Scientist: The target is a protein adenylyltransferase, possibly just one domain of it: MATEDISTRLAQLKPKLEQEYPISELGIFGSYARGEQQPDSDLDILVAFDKPVTLFDLVRLENELTEELGIEVDLVTKDSLKPRVESRVRDDLVML

The starting binder is a nanobody: QVQLVESGGGLVQAGGSLRLSCAASGSLSDIFYRGWYRQAPGKQRELVAAIIDEGKTEYADSVKGRFTLSRDNAKNTVYLQMNSLKPEDTAVYYCNVHMDRRYWGQGTQVTVSS

Predicted starting complex, target first:
Amino acid sequence: MATEDISTRLAQLKPKLEQEYPISELGIFGSYARGEQQPDSDLDILVAFDKPVTLFDLVRLENELTEELGIEVDLVTKDSLKPRVESRVRDDLVML
Amino acid sequence: QVQLVESGGGLVQAGGSLRLSCAASGSLSDIFYRGWYRQAPGKQRELVAAIIDEGKTEYADSVKGRFTLSRDNAKNTVYLQMNSLKPEDTAVYYCNVHMDRRYWGQGTQVTVSS
């Protein structure tokens, strides 16, 4: 699936997700953001929240996105970024 | 490359206990979280327990007070102590580590008979 198609579908899903989760930011990074994805690549998504959420909430959202997009989603929170991953996000990030 | 190996599963009567181990080989760095998922037949996998970032532990409501997650960093191993087991805990238990991506073990079967 092309990066533009993913971005469009995520933008379409965003209002629904914001009703269920306190999402403040949503973006794509990694291979899909660079257009370098392989058939088995995970879709890397950065999320930020206005209020604290549990890891269980994060995993539930991740599973919902995987089902909606038909691509394995790897969801990462802005609050939990490690230096190496933070650098990758900064370089690649495409905000929605 | 990281490999995860689960052990400690088996058959146990309701009310019994099991201790699962997940040994990691390879280099672990920049860990977002590590812990355990489970998947019962015909169901989606679910997160059971995890240690996040700074050592904060979270548990599924269904296992709180019965399951305890711990780690031994010298052995690169995470443990799940499962007490007061119920038939509904029957599942394949998978350990995972989330670093730059998610890494999974092959799973260990836990069966709780009534």

How does it sit?

Colleague: All structures and binding outcomes here are computed, not measured. Numbering runs sequentially along each chain, without an antibody scheme. The binder's Tyr33, Leu47, Ile52, Glu58 and Ala60 gather around the target's hydrophobic Leu55 and Phe56. The CDR1 loop reaches target Leu58, Ser80, Lys82 and Arg84, while CDR3 faces the acidic Glu62, Glu72 and Asp74.

Scientist: Call the best design so far the parent. Its Glu58, in CDR2, touches target Thr54, Leu55 and Phe56 and hydrogen-bonds to Leu55's backbone. Should I expect E58I to boost binding?

Colleague: No, expect no change. Isoleucine keeps the Leu55 and Phe56 contacts but loses the hydrogen bond, perhaps an even trade. The parent stays.

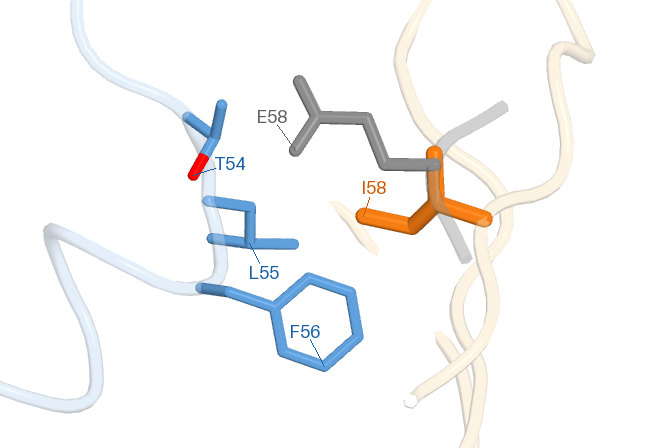
E58I beside target Thr54, Leu55 and Phe56, with the old side chain gray, the new one orange and target residues blue. In every panel, a dashed line is a polar contact in that particular model; only those that persist from model to model count as bonds in the text.

Scientist: Binder Phe32, in CDR1, rests against target Leu58 and Ser80. Does F32W+E58F bring about stronger binding than the parent's?

Colleague: No, predicted binding matches the parent's, so neither is kept. Tryptophan adds target Val76, while Phe58 holds only target Phe56. A gain and a loss may cancel.

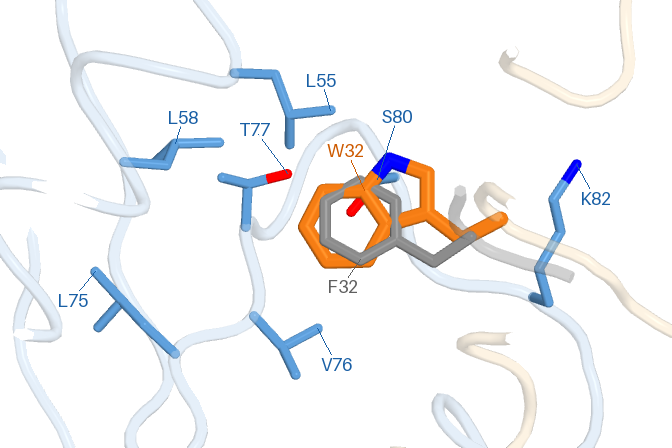
F32W among target Leu58, Val76 and Ser80.

Scientist: Binder Ser29 hydrogen-bonds to target Arg84. Binder Arg102 forms salt bridges with target Glu62 and Glu72 and contacts Val73 and Asp74. Is S29F+R102H an improvement?

Colleague: Yes, a predicted improvement, and the new parent. Phe29 lies against Arg84, and His102 hydrogen-bonds to Glu62, giving up the salt bridges. An aromatic ring may suit arginine's flat, charged end, but this step cannot separate the mutations.

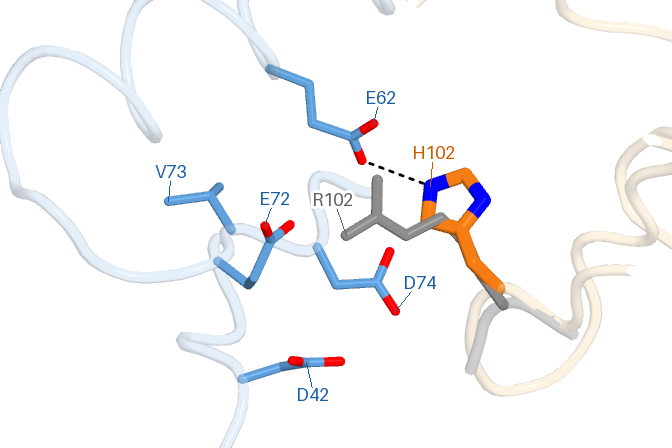
R102H near target Glu62, Glu72 and Asp74.

Scientist: Binder Asp100, in CDR3, only grazes target Asp74, Val85 and Arg88. Should I expect D100G to boost binding?

Colleague: No, expect no change, and the same parent. Glycine also makes only glancing contact, and neighboring residues gain some interactions while losing others. The aspartate probably contributes little.

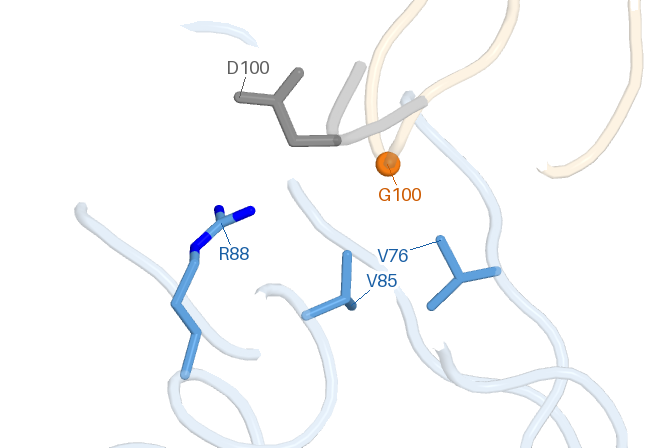
D100G near target Val76, Val85 and Arg88.

Scientist: Does F32A+H102K strengthen binding? It replaces the rings touching target Leu58 and Ser80, and Glu62, respectively.

Colleague: No, predicted binding weakens, so both are dropped. Lys102 forms a salt bridge with Glu62, but Ala32 merely brushes target Lys82. Losing the phenyl ring's packing may outweigh the new charge pair.

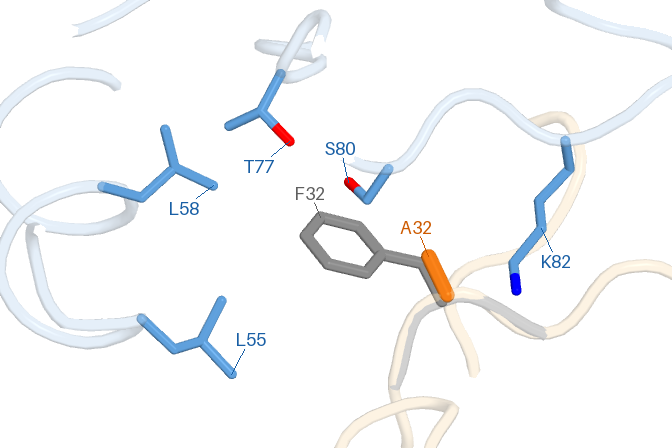
F32A beside target Leu58, Ser80 and Lys82.

Scientist: Binder Ile31 skims target Lys82, with which CDR2's Asp53 forms a salt bridge. Is I31S+D53L an improvement?

Colleague: No, a large predicted setback. Ser31 remains peripheral, leucine cannot pair with the lysine's charge, and CDR1 loses contacts with target Pro83 and Arg84. The missing bridge is a plausible cause, though not isolated.

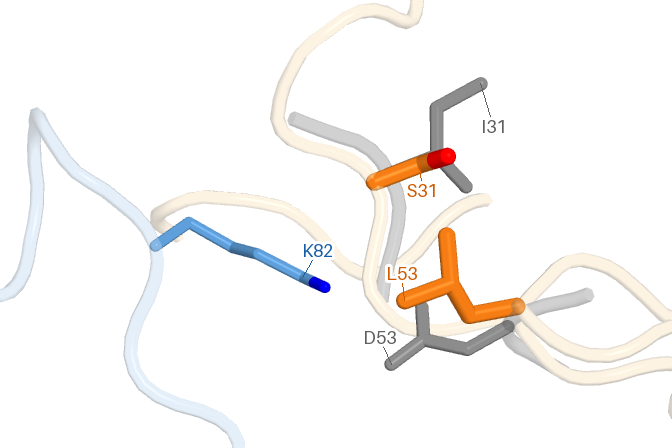
D53L and I31S around target Lys82.

Scientist: Should I expect a boost from F32K alone, replacing the ring against target Leu58 and Ser80?

Colleague: No, expect a steep decline. Lys32 leaves both and lies against target Lys82. Lost hydrophobic packing and neighboring positive charges probably both hurt.

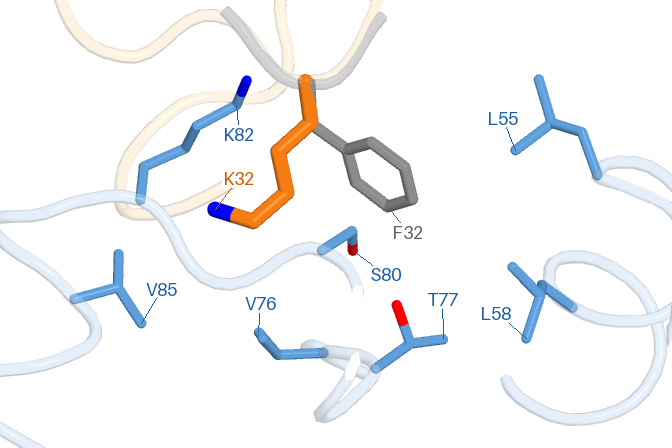
F32K among target Leu58, Ser80 and Lys82.

Scientist: Binder Lys56, in CDR2, has no lasting target contact, while CDR3's His98 hydrogen-bonds to target Asp74. Does K56R+H98F bring about stronger binding?

Colleague: Yes, stronger binding is predicted, and this becomes the parent. Phe98 gives up the hydrogen bond but lies across target Asp74 and Val76, while Arg56 stays unengaged. Covering the nonpolar valine seems the likelier explanation, although the mutations arrive together.

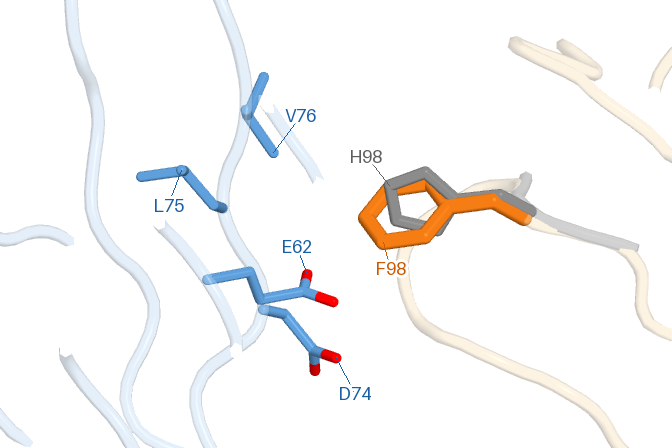
H98F beside target Asp74, Leu75 and Val76.

Scientist: Binder Asp30 touches target Lys82 and Pro83 and hydrogen-bonds to Arg84's backbone. Is D30N+F98R, which also replaces that new ring, an improvement?

Colleague: No, a predicted step backward. Arg98 pairs with target Glu62 and bonds to Leu75's backbone, but leaves Val76. Asn30 retains only Lys82, and binder Phe29 slips off Arg84. The new polar contacts apparently cannot repay those losses.

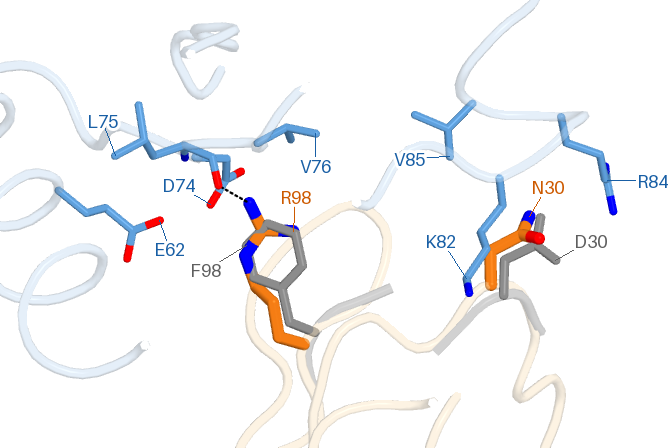
F98R and D30N with target Glu62, Val76, Lys82 and Arg84.

Scientist: Binder Glu58 holds target Leu55's backbone and Phe56, and binder His102 holds Glu62. Should I expect E58I+H102N to boost binding?

Colleague: No, expect a sharp decline. The binder cannot be placed reliably, so there are no contacts to interpret. Since E58I is neutral in the starting design, suspicion falls on H102N or the combination.

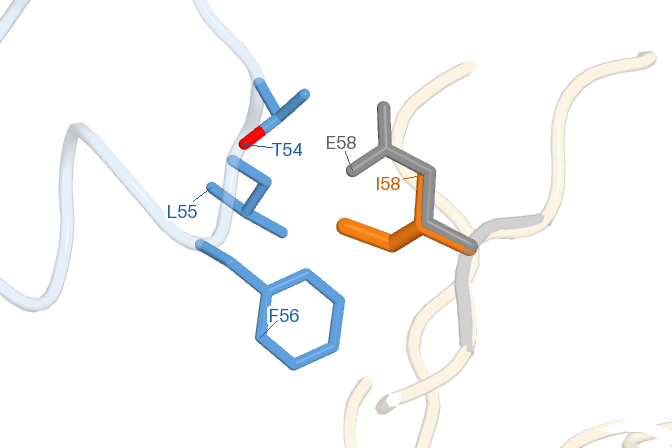
E58I, overlaid on the parent's pose, beside target Thr54, Leu55 and Phe56.

Scientist: Binder Phe32 still meets target Leu58 and Ser80. Does F32W by itself strengthen binding?

Colleague: Yes, modelled binding strengthens, giving a new parent. Trp32 keeps both contacts and extends to target Val76 and Thr77, so the larger ring probably fills this surface better. The earlier tie may reflect the accompanying E58F or the different parent.

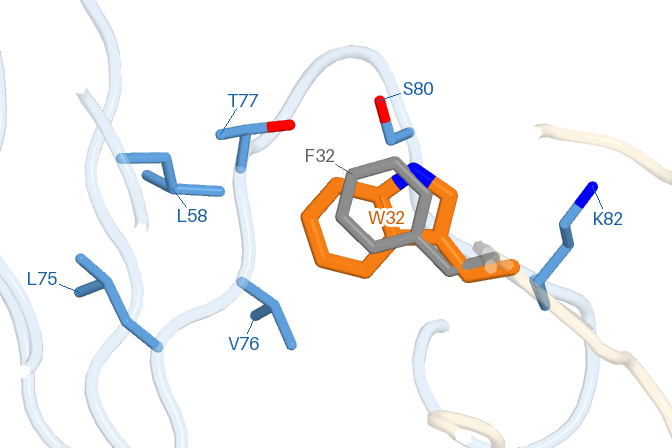
F32W among target Leu58, Val76, Thr77 and Ser80.

Scientist: Binder Ala50, in CDR2, scarcely reaches target Leu55, and binder Asp100 skims target Asp44, Val85 and Arg88. Is A50G+D100E an improvement?

Colleague: No, it is predicted to bind less well. Glu100 gains a salt bridge with target Arg84, but binder Arg101 loses its own with target Asp42. Glycine may also loosen the start of CDR2, so either mutation could be responsible.

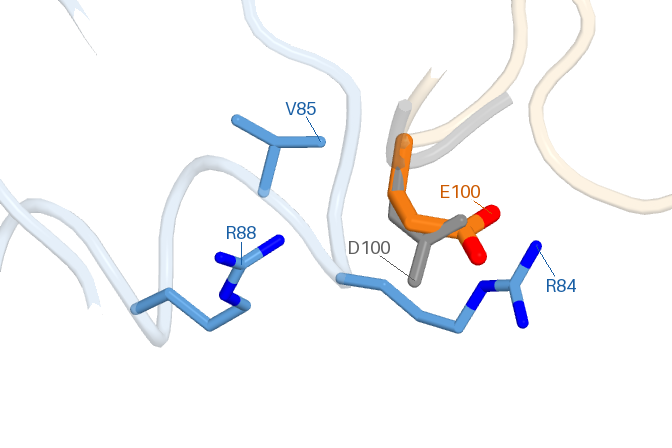
D100E near target Arg84, Val85 and Arg88.

Scientist: Binder Asp53 pairs with target Lys82, and binder His102 bonds to target Glu62 and, through its backbone, Asp74. Should I expect D53W+H102K to boost binding?

Colleague: No, expect a large decline. Lys102 bridges to Glu62 but loses the Asp74 bond, and Trp53 hardly meets Lys82. Bulk seems a poor substitute for that charge pair, though H102K may share the blame.

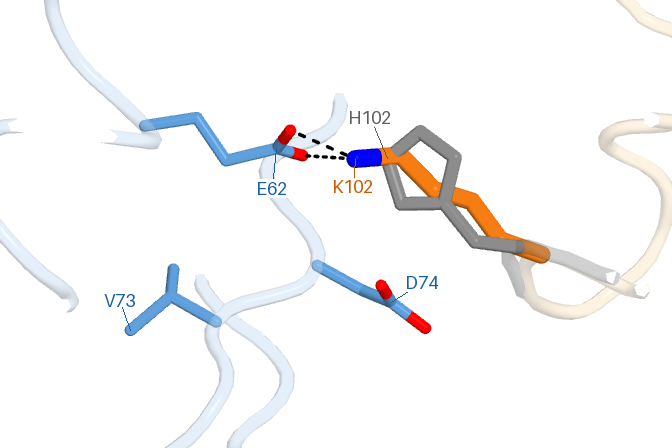
H102K beside target Glu62, Val73 and Asp74.

Scientist: Does D53E+F98L bring about stronger binding? It changes target Lys82's partner and the ring over target Asp74 and Val76.

Colleague: No, computed binding weakens greatly. Glu53 preserves the salt bridge, whereas Leu98 makes no stable contact. That suggests leucine lacks the ring's reach, although the longer acid could carry its own cost.

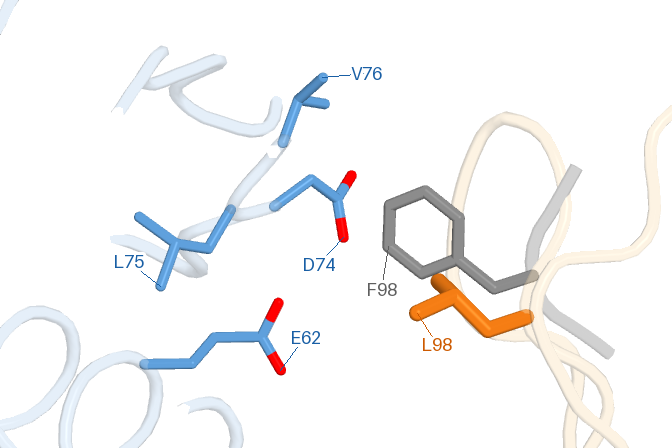
F98L near target Asp74, Leu75 and Val76.

Scientist: Binder Ile31 and Tyr59 only brush target Lys82 and Phe56, respectively. Is I31V+Y59T an improvement?

Colleague: No, it is predicted to be on par, so the parent stays. Both replacements remain at the fringe, which probably explains the tolerance.

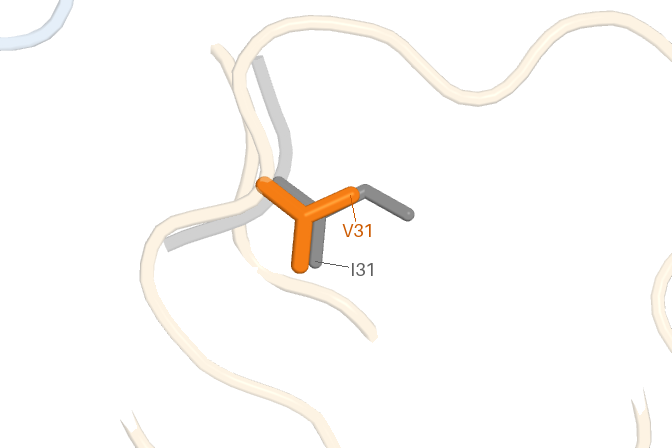
I31V, with no target residue close enough to draw.

Scientist: Binder Tyr33, in CDR1, leans on target Leu55. Should I expect Y33V to boost binding?

Colleague: No, expect a severe decline, with no trustworthy placement of the binder. Valine may be too short to cover Leu55 or support the loop as the ring does.

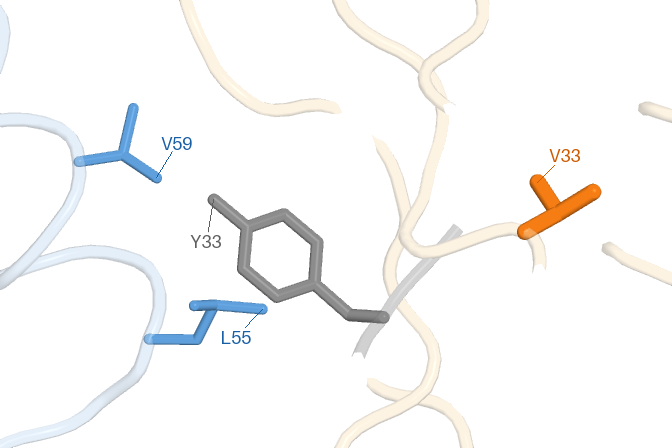
Y33V, overlaid on the parent's pose, near target Leu55 and Val59.

Scientist: Does I31N+Y33D strengthen binding, with polar residues replacing those beside target Lys82 and Leu55?

Colleague: No, predicted binding falls heavily, and again the arrangement is uncertain. A charge would suit the leucine poorly, but the valine result suggests that losing tyrosine is damaging enough.

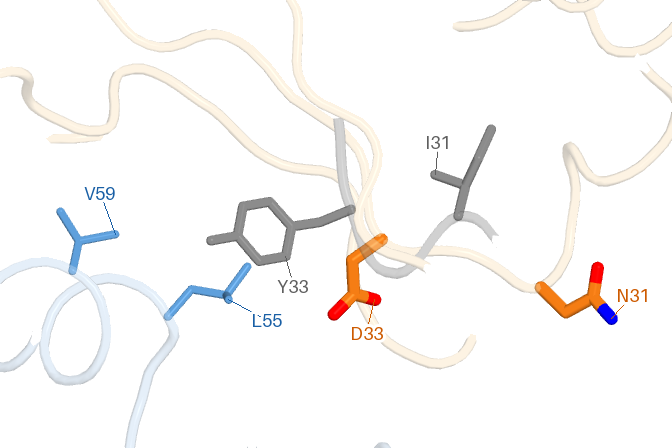
Y33D and I31N with target Leu55 and Val59.

Scientist: Binder Phe29 lies against target Arg84. Is F29W an improvement?

Colleague: No, expected binding is about equal, and phenylalanine stays. Trp29 meets the same arginine, so the extra ring area apparently adds little.

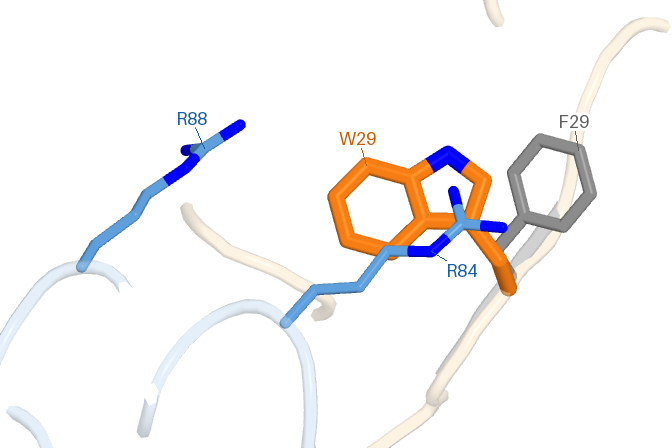
F29W beside target Arg84 and Arg88.

Scientist: Which design comes out best overall?

Colleague: The one carrying S29F+F32W+K56R+H98F+R102H, predicted to bind far better than the start, with a confidently modelled interface: QVQLVESGGGLVQAGGSLRLSCAASGSLFDIWYRGWYRQAPGKQRELVAAIIDEGRTEYADSVKGRFTLSRDNAKNTVYLQMNSLKPEDTAVYYCNVFMDRHYWGQGTQVTVSS

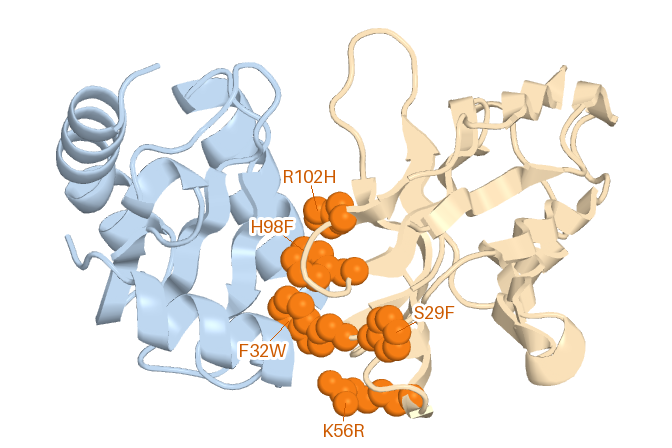
The whole final complex, with the target pale blue, the binder pale orange and side chains that differ from the start as orange spheres.

Scientist: So what does this target want from a binder?

Colleague: The predictions favor aromatic side chains, supported by well-placed polar ones. The clearest cases are binder Trp32, across target Leu58, Val76, Thr77 and Ser80, and binder Tyr33, on target Leu55. Paired mutations also support binder Phe98 over target Asp74 and Val76, a ring at 29 against target Arg84, and His102 at target Glu62.

They favor keeping binder Asp53 for target Lys82 and binder Asp30 for Arg84's backbone. The binder's Tyr37, Leu47, Ile52 and Ala60 cover the target's hydrophobic helix at Leu55, Phe56 and Val59, though no step tests them. Binder positions 31, 58, 59 and 100 tolerate some changes without gain.

They disfavor small or charged residues at 32 and 33 and, less certainly, replacing the rings at 98 and 102. Extra salt bridges are no shortcut: every variant whose new side chain forms one with target Glu62 or Arg84 is predicted to bind worse, though each also carries another mutation.